# Reading a nanobody interface on Nob1

The target is the PINc domain of the endoribonuclease Nob1 from Archaeoglobus fulgidus: EVHVIDSSAIFQRKAVYRNMVTVPEVVAEILDEASALYFSVKNFRVEEASPESVEEVKEAARKTGDIHKLSDTDIKVLAKALDEIKKGNEVVLVTDDYAIQN

The starting binder is a nanobody (VHH) of 123 residues: EVQLVESGGGLVQPGRSLTLSCAASGFTFSTATMGWYRQAPGKQRELVAAISTEGPNYADSVKGRFTISRDNAKNSIYLQMNSLRPEDTALYYCAKITPYISSSGGYGIKYYWGQGTQVTVSS

Predicted structure:
């Protein structure tokens, strides 16, 4: 089971999982010293999302007209989750807002 | 409307082969990420094979025995299952795996499932 971690999970100290991955764009958003320390003592893998999965996310957002609602970081996190699913991993996406996925 | 209809399941003897099919409609098929999952009695549903524009990927337990393929002209994916074993007995599901963005800006992954087709490997 792989937990894909967005910025909010780091800022809220919710990244408490054994197998965690995030993207460089999330790391770039960590600007305060406390969050940087939190990040540095955790065992995050940091991996780029594949270009193919990034484009798949962008296409889904364009077709629904929702592309403007996602930051570049959001796109990369979602694409990374898709990458992990494609590899056959069980994936949990850790974000603020699970309730709106319907 | 996304629709996924599996077929091809049945009772087969160990060591034999079986091909599962999934006919898809209601979405742009050629670029979609699709998969075969299975659920044995008392177990969690697990990925067997996935196919995307990057090609196929397989669970370790089926590598070398199972092959996933896509036929865009028929809007279908297939699972060729060779050298079947009793532990392959399960309900096999076709899935579409897609990113989801809500109207309020939340996001996640959405799965669309077919009804499943039973594969039973027994003497």
């Amino acid at each position: 089971e792989v937990h894909v971690i967005d910025s909010s999970a780091i800022f809220q100290r919710k990244a408490v999982y054994r197998n965690m991955v995030t993207v460089p764009e999330v790391v770039a958003e960590i600007l305060d010293e406390a969050s940087a320390l939190y990040f540095s003592v955790k065992n995050f893998r940091v991996e780029e999302a594949s270009p193919e999965s990034v484009e798949e996310v962008k296409e889904a957002a364009r077709k629904t007209g929702d592309i403007h609602k996602l930051s570049d970081t959001d796109i990369k996190v979602l694409a990374k989750a898709l990458d992990e699913i494609k590899k056959g991993n069980e994936v949990v996406l850790v974000t603020d807002d699970y309730a709106i996925q319907n | 409307e996304v629709q996924l209809v599996e077929s091809g399941g049945g009772l087969v003897q160990p060591g034999r082969s079986l091909t599962l099919s999934c006919a898809a409609s209601g979405f742009t098929f050629s670029t979609a990420t699709m998969g075969w999952y299975r659920q044995a009695p008392g177990k969690q549903r697990e990925l067997v094979a996935a196919i995307s524009t990057e090609g196929p990927n397989y669970a370790d337990s089926v590598k070398g025995r199972f092959t996933i393929s896509r036929d865009n002209a028929k809007n279908s994916i297939y699972l060729q299952m060779n050298s079947l074993r009793p532990e392959d007995t399960a309900l096999y599901y076709c899935a579409k795996i897609t990113p989801y963005i809500s109207s309020s800006g939340g996001y996640g992954i959405k799965y669309y499932w077919g009804q499943g087709t039973q594969v039973t490997v027994s003497s």

Residues are numbered sequentially along each chain, without an antibody numbering scheme. Nothing here rests on measurement: every structure and every outcome is predicted.

The site is mostly helical. The target offers nonpolar side chains, including V57, A60, L70, L78, L82 and I85, among charged ones such as E52, E56, D74 and K86. The binder's third recognition loop, CDR3, covers the nonpolar surface, while CDR1 meets target E56 and CDR2 lies against target E52 and K86.

## CDR3 on the helices, and the neighboring loops

The first variant makes one swap in the binder: P99I. The predicted outcome for binding is a steep decline.

In the starting design, this CDR3 proline rests against target E56, V57, L78 and L82. With isoleucine, the binder has no reliable placement. Both side chains are nonpolar, but proline also restrains the backbone, and the starting design may depend on that restraint. The swap is dropped.

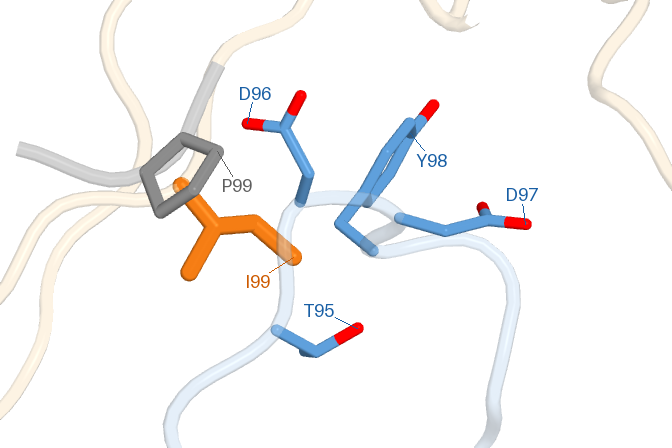
P99I near target T95, D96, D97 and Y98, with the old binder laid onto the new pose; in close-ups, the old side chain is gray, the new one orange and target residues blue. The close-ups each come from a single predicted structure, whose polar contacts are dashed; the description keeps to bonds found in a majority of the models.

Following N57Y in CDR2 and G106N in CDR3, the complex is predicted to be much less stable.

Binder N57 hydrogen-bonds to the backbone of target K86 and lies against K86 and K87, while binder G106 only grazes target D97. Tyrosine may be too long to reproduce that bond, and asparagine may restrict a turn that glycine allows. No dependable structure emerges to support either idea, and neither swap is kept.

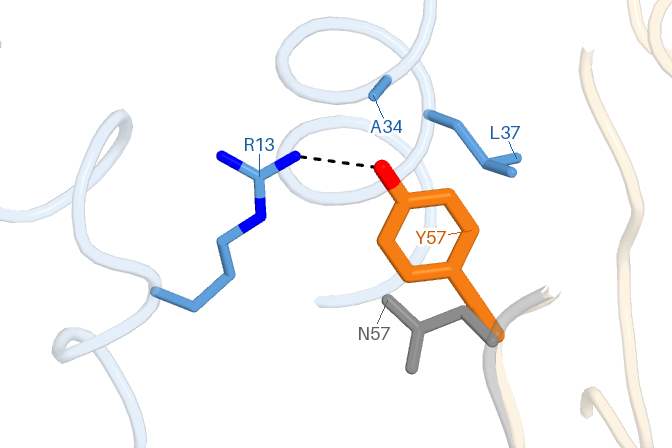
N57Y near target R13, A34 and L37, with the old binder overlaid on the new pose.

I109M, in CDR3, greatly weakens predicted binding.

Binder I109 nestles against target L78 and I85, whereas the methionine variant cannot be placed with confidence. Methionine is also hydrophobic, so the result suggests that isoleucine's compact, branched shape matters here. The starting sequence remains the best design so far.

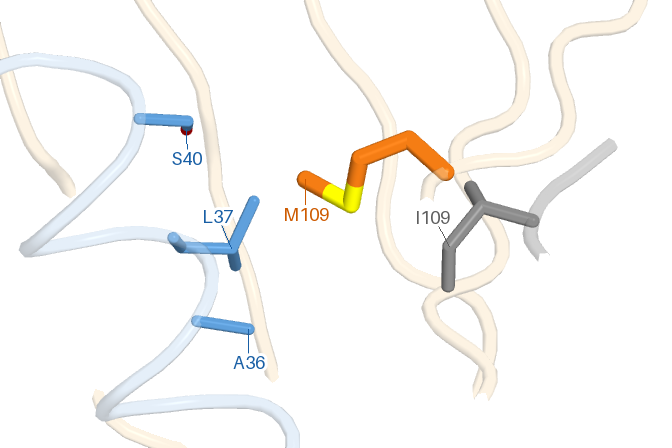
I109M near target A36, L37 and S40, with the old binder overlaid on the new pose.

The binder is next modified through S52W and I101A, and its predicted affinity falls sharply.

Binder S52, in CDR2, touches target K86, and binder I101, in CDR3, spans target A60, A61, D66 and L70. Tryptophan could crowd the first spot, and alanine could leave the second underfilled. The variant's binding mode is uncertain, and the two effects cannot be separated. Both swaps are discarded.

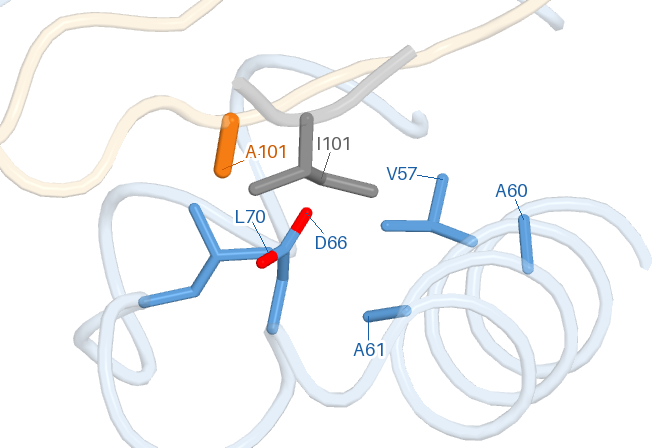
I101A with target V57, A60, A61, D66 and L70.

If the binder takes T31R and P99I together, its complex is expected to form more readily.

In CDR1, T31 hardly reaches target E56, but the long, positive R31 forms a salt bridge with target E59. Binder I99 keeps proline's contacts with target V57 and L78, adds A60, and gives up E56 and L82. Elsewhere, binder E54 gains a salt bridge with target K86, and binder I101 meets target K69. The backbone hydrogen bond from binder S103 to target K69 disappears, as does the packing of binder N57 and I109 against target K86 and L78, respectively.

Since P99I alone fares badly, T31R makes the difference between those two variants, plausibly by anchoring CDR1 to an acidic residue. Whether isoleucine beats proline once R31 is present is untested. Both swaps enter the best design so far.

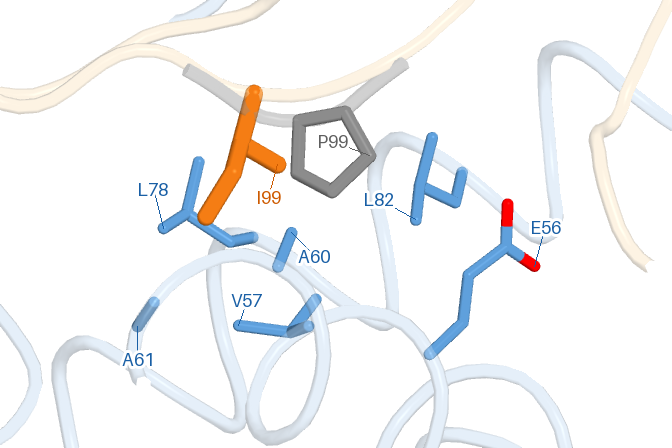
P99I with target E56, V57, A60, A61, L78 and L82.

## The CDR3 tyrosines and the CDR2 edge

A single swap is made in CDR3: Y107G. The computed outcome is a large decline in binding.

Binder Y107 lies against target L70, D74, L78 and L93 and hydrogen-bonds to target D6. Tyrosine suits such a mixed pocket, offering a ring to the leucines and a hydroxyl to the aspartate. Glycine supplies neither and may also loosen the loop. No convincing complex is found, so Y107 stays.

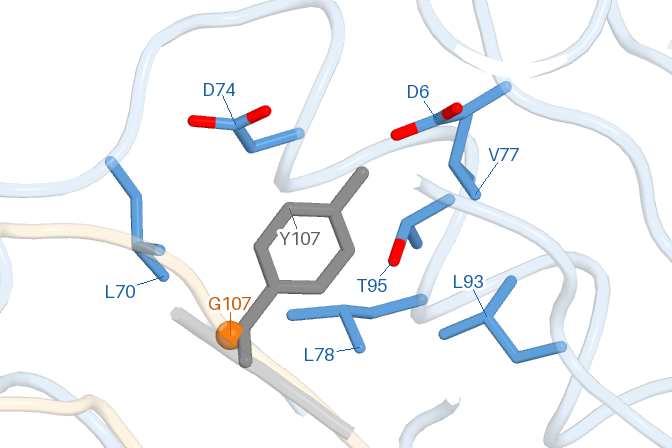
Y107G with target D6, L70, D74, V77, L78, L93 and T95.

Following E54G and P56T, both in CDR2, the modelled complex is more stable.

Binder E54 pairs with target K86, but it also sits near the negative charges of target E52 and D83. Glycine gives up the salt bridge and merely brushes E52, so relief from repulsion may outweigh the lost attraction. Binder position 56 makes no lasting contact as either residue, though it could affect loop shape. Meanwhile, binder N57 settles back against target K86, and binder Y107 adds a hydrogen bond to target D74. The credit belongs to the pair, and both swaps are carried forward.

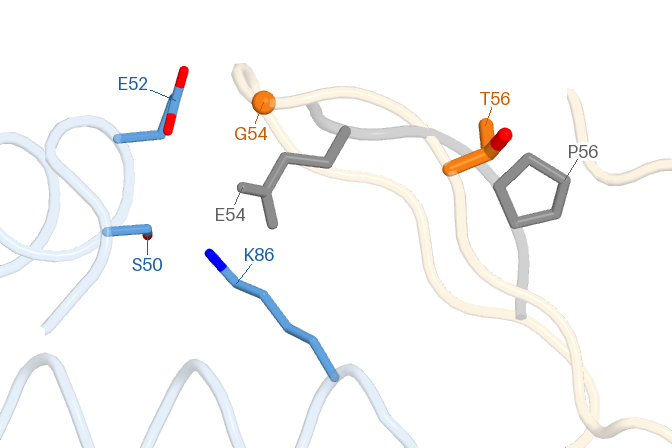
E54G and P56T with target S50, E52 and K86.

Combining G108F with Y111T in CDR3 severely weakens predicted binding.

Binder G108 skims target L78, L93 and I100, and binder Y111 leans on target I85 and N102. Nonpolar neighbors do not guarantee room for a phenylalanine, and threonine probably cannot cover what tyrosine covers. Either swap could be responsible, and the variant has no trustworthy pose to inspect. Neither is kept.

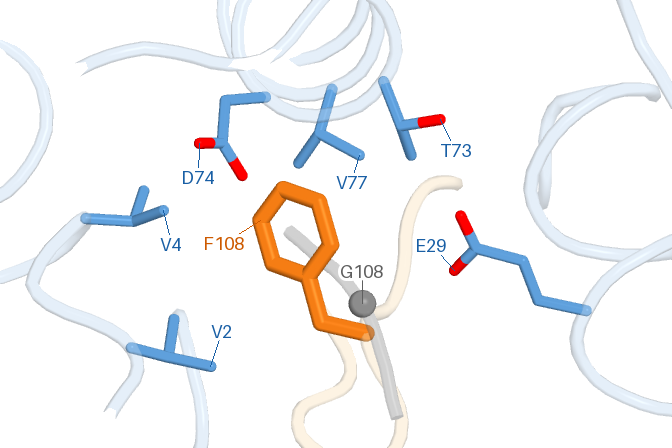
G108F near target V2, V4, E29, T73, D74 and V77, with the old binder overlaid on the new pose.

## Around the target helix from E52 to A61

With the binder modified through G54A and T98L, its computed affinity drops a long way.

Binder G54 and T98 make only glancing contact with target E52 and A60, respectively, and the variant's own contacts are uncertain. Contacts therefore do not explain this result, although altered loop shape is a possibility. The best design so far is unchanged.

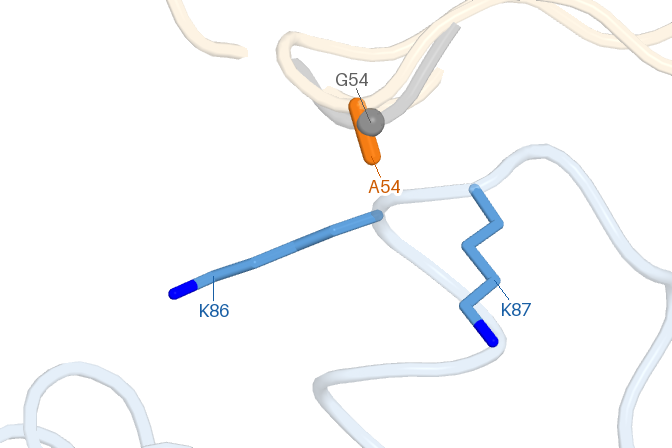
G54A near target K86 and K87, with the old binder overlaid on the new pose.

If the binder undergoes T33R and I101N, its complex is predicted to form far less readily.

Binder T33, in CDR1, hydrogen-bonds to target E56, while binder I101 now lies against target A61, D66, K69 and L70. Arginine complements the charge of E56 but may not fit, and asparagine puts a polar group where a hydrocarbon packed. These remain inferences, because the variant finds no well-defined position. Both swaps are left behind.

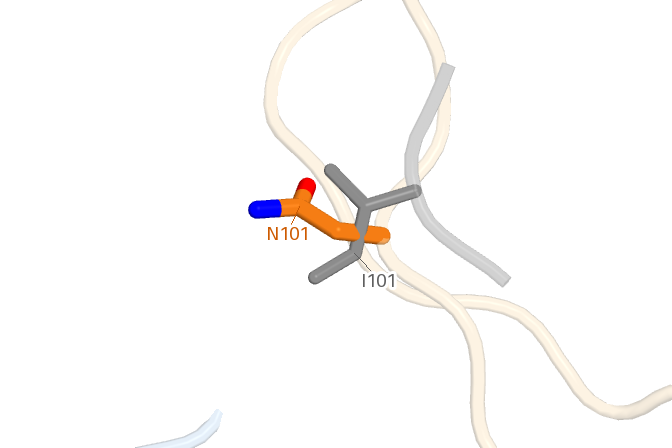
I101N with the old binder overlaid on the new pose and no target residue close enough to draw.

Another variant changes only CDR1, with T33Y. The expected outcome is a major decline in binding.

No reliable binding mode emerges, and this time the effect belongs to position 33 alone. A small side chain able to hydrogen-bond to target E56 seems to suit it, a reading that also fits the variant containing T33R. Binder T33 is retained.

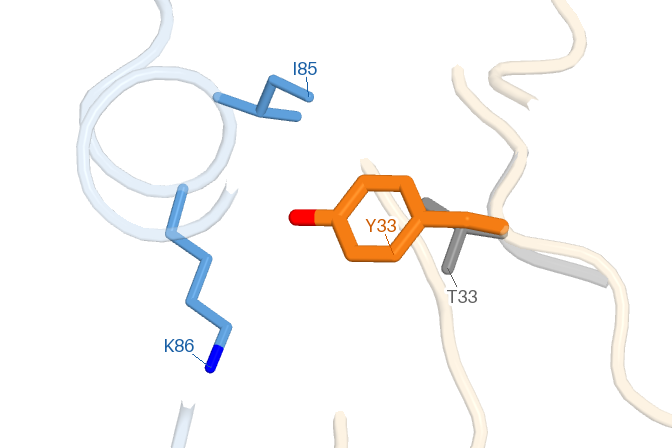
T33Y near target I85 and K86, with the old binder overlaid on the new pose.

Following T53V in CDR2, the complex is predicted to be slightly more stable.

Binder T53 just grazes target E52. Valine has nearly the same shape, with a methyl in place of the hydroxyl, and makes no persistent contact. The contacts offer no clear reason for this small gain, but V53 joins the best design so far.

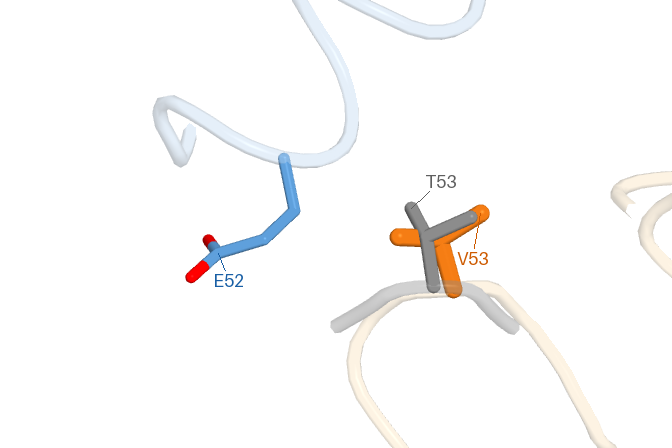
T53V with target E52.

## The leucine and aspartate pocket

Together, G106K and Y107S weaken modelled binding considerably.

Binder K106 forms a salt bridge with target D97, which glycine scarcely reached. Binder S107, however, keeps only target L78, losing tyrosine's other packing and its hydrogen bonds to target D6 and D74. The salt bridge from binder R31 to target E59 also goes, along with some packing by binder I99 and I101.

There are gains elsewhere, including hydrogen bonds from binder N57 to the backbone of target K87 and from the backbone of binder S103 to target K69. A likely reading is that scattered polar contacts cannot repay an emptied pocket, though G106K is not tested alone. Neither swap is adopted.

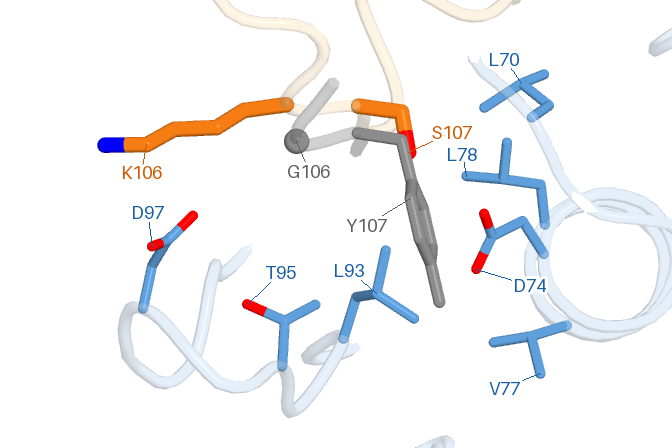
Y107S and G106K with target L70, D74, V77, L78, L93, T95 and D97.

The binder is modified through I97M and Y107H, and its expected affinity falls steeply.

Binder M97 touches target I85, as isoleucine does. Binder H107 still lies against target L70, D74 and L78, but loses L93 and the hydrogen bonds to D6 and D74. New contacts from binder R31, T33 and Y100 to target E59, E56 and Y98, respectively, do not compensate. A ring without tyrosine's reach and hydroxyl may be insufficient, although methionine could share the blame. Both swaps are dropped.

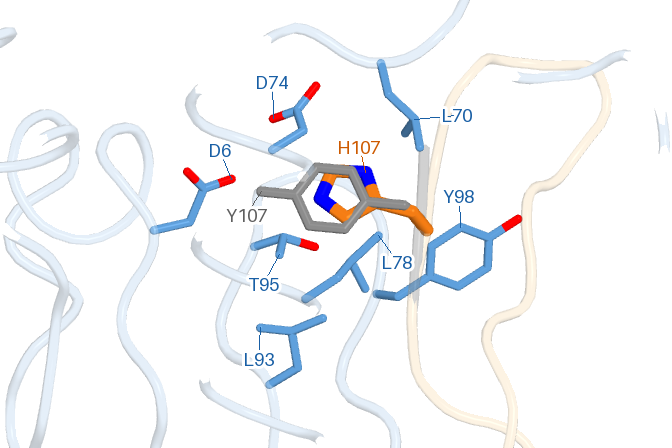
Y107H with target D6, L70, D74, L78, L93, T95 and Y98.

If the binder receives R31H and Y107K, its complex is expected to form much less readily.

Histidine is shorter than arginine and mostly neutral, so it is unlikely to preserve the salt bridge to target E59. Lysine might attract target D6 or D74, but it has no ring to lay against the leucines. The variant's placement is too uncertain to show which matters more, and neither swap is kept.

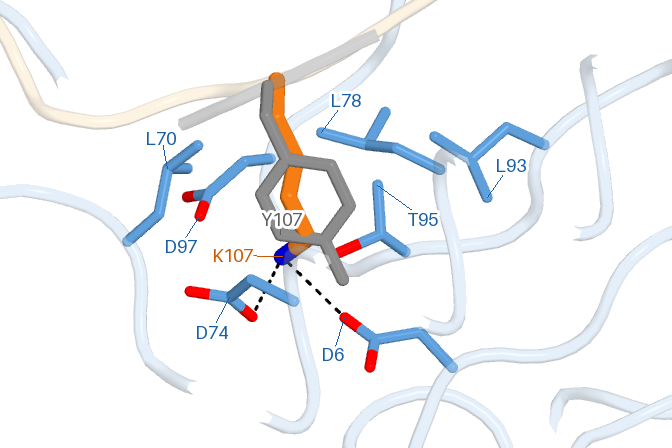
Y107K with target D6, L70, D74, L78, L93, T95 and D97.

## The whole interface

The best design overall carries T31R, T53V, E54G, P56T and P99I: EVQLVESGGGLVQPGRSLTLSCAASGFTFSRATMGWYRQAPGKQRELVAAISVGGTNYADSVKGRFTISRDNAKNSIYLQMNSLRPEDTALYYCAKITIYISSSGGYGIKYYWGQGTQVTVSS

It is predicted to bind far better than the starting design, with moderate confidence in the modelled interface.

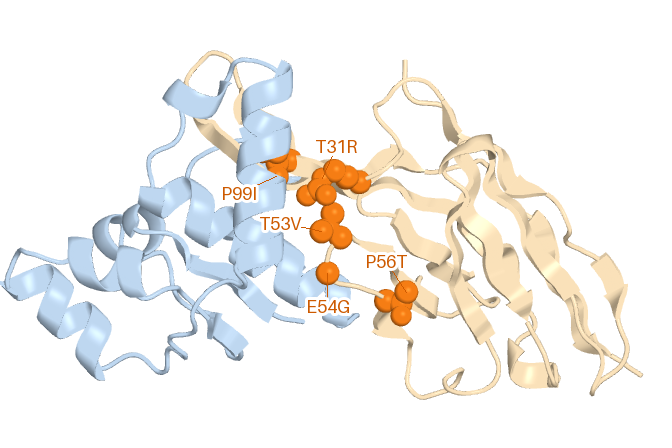
The whole final complex, with the target pale blue, the binder pale orange and the side chains that differ from the start as orange spheres.

The predictions favor a binder whose CDR3 covers the target's nonpolar surface. Binder position 107 is best served by tyrosine, which packs among target L70, L78 and L93 and hydrogen-bonds to D6 and D74. Isoleucines at binder positions 97, 99, 101 and 109 extend the cover, with the most direct support for I109. I99 is favorable only in designs that also carry R31.

Around this core, the predictions favor arginine at binder position 31 to reach target E59, and a small hydrogen-bonding threonine at 33 for target E56. Paired swaps suggest, more tentatively, keeping binder S52 and N57 against target K86, and using glycine at binder position 54, near acidic E52 and D83.

They argue against replacing binder Y107 or putting bulk at position 33 and, less firmly, against large rings at 52, 57 and 108 or a negative charge at 54. An added salt bridge appears worthwhile only when the core packing survives.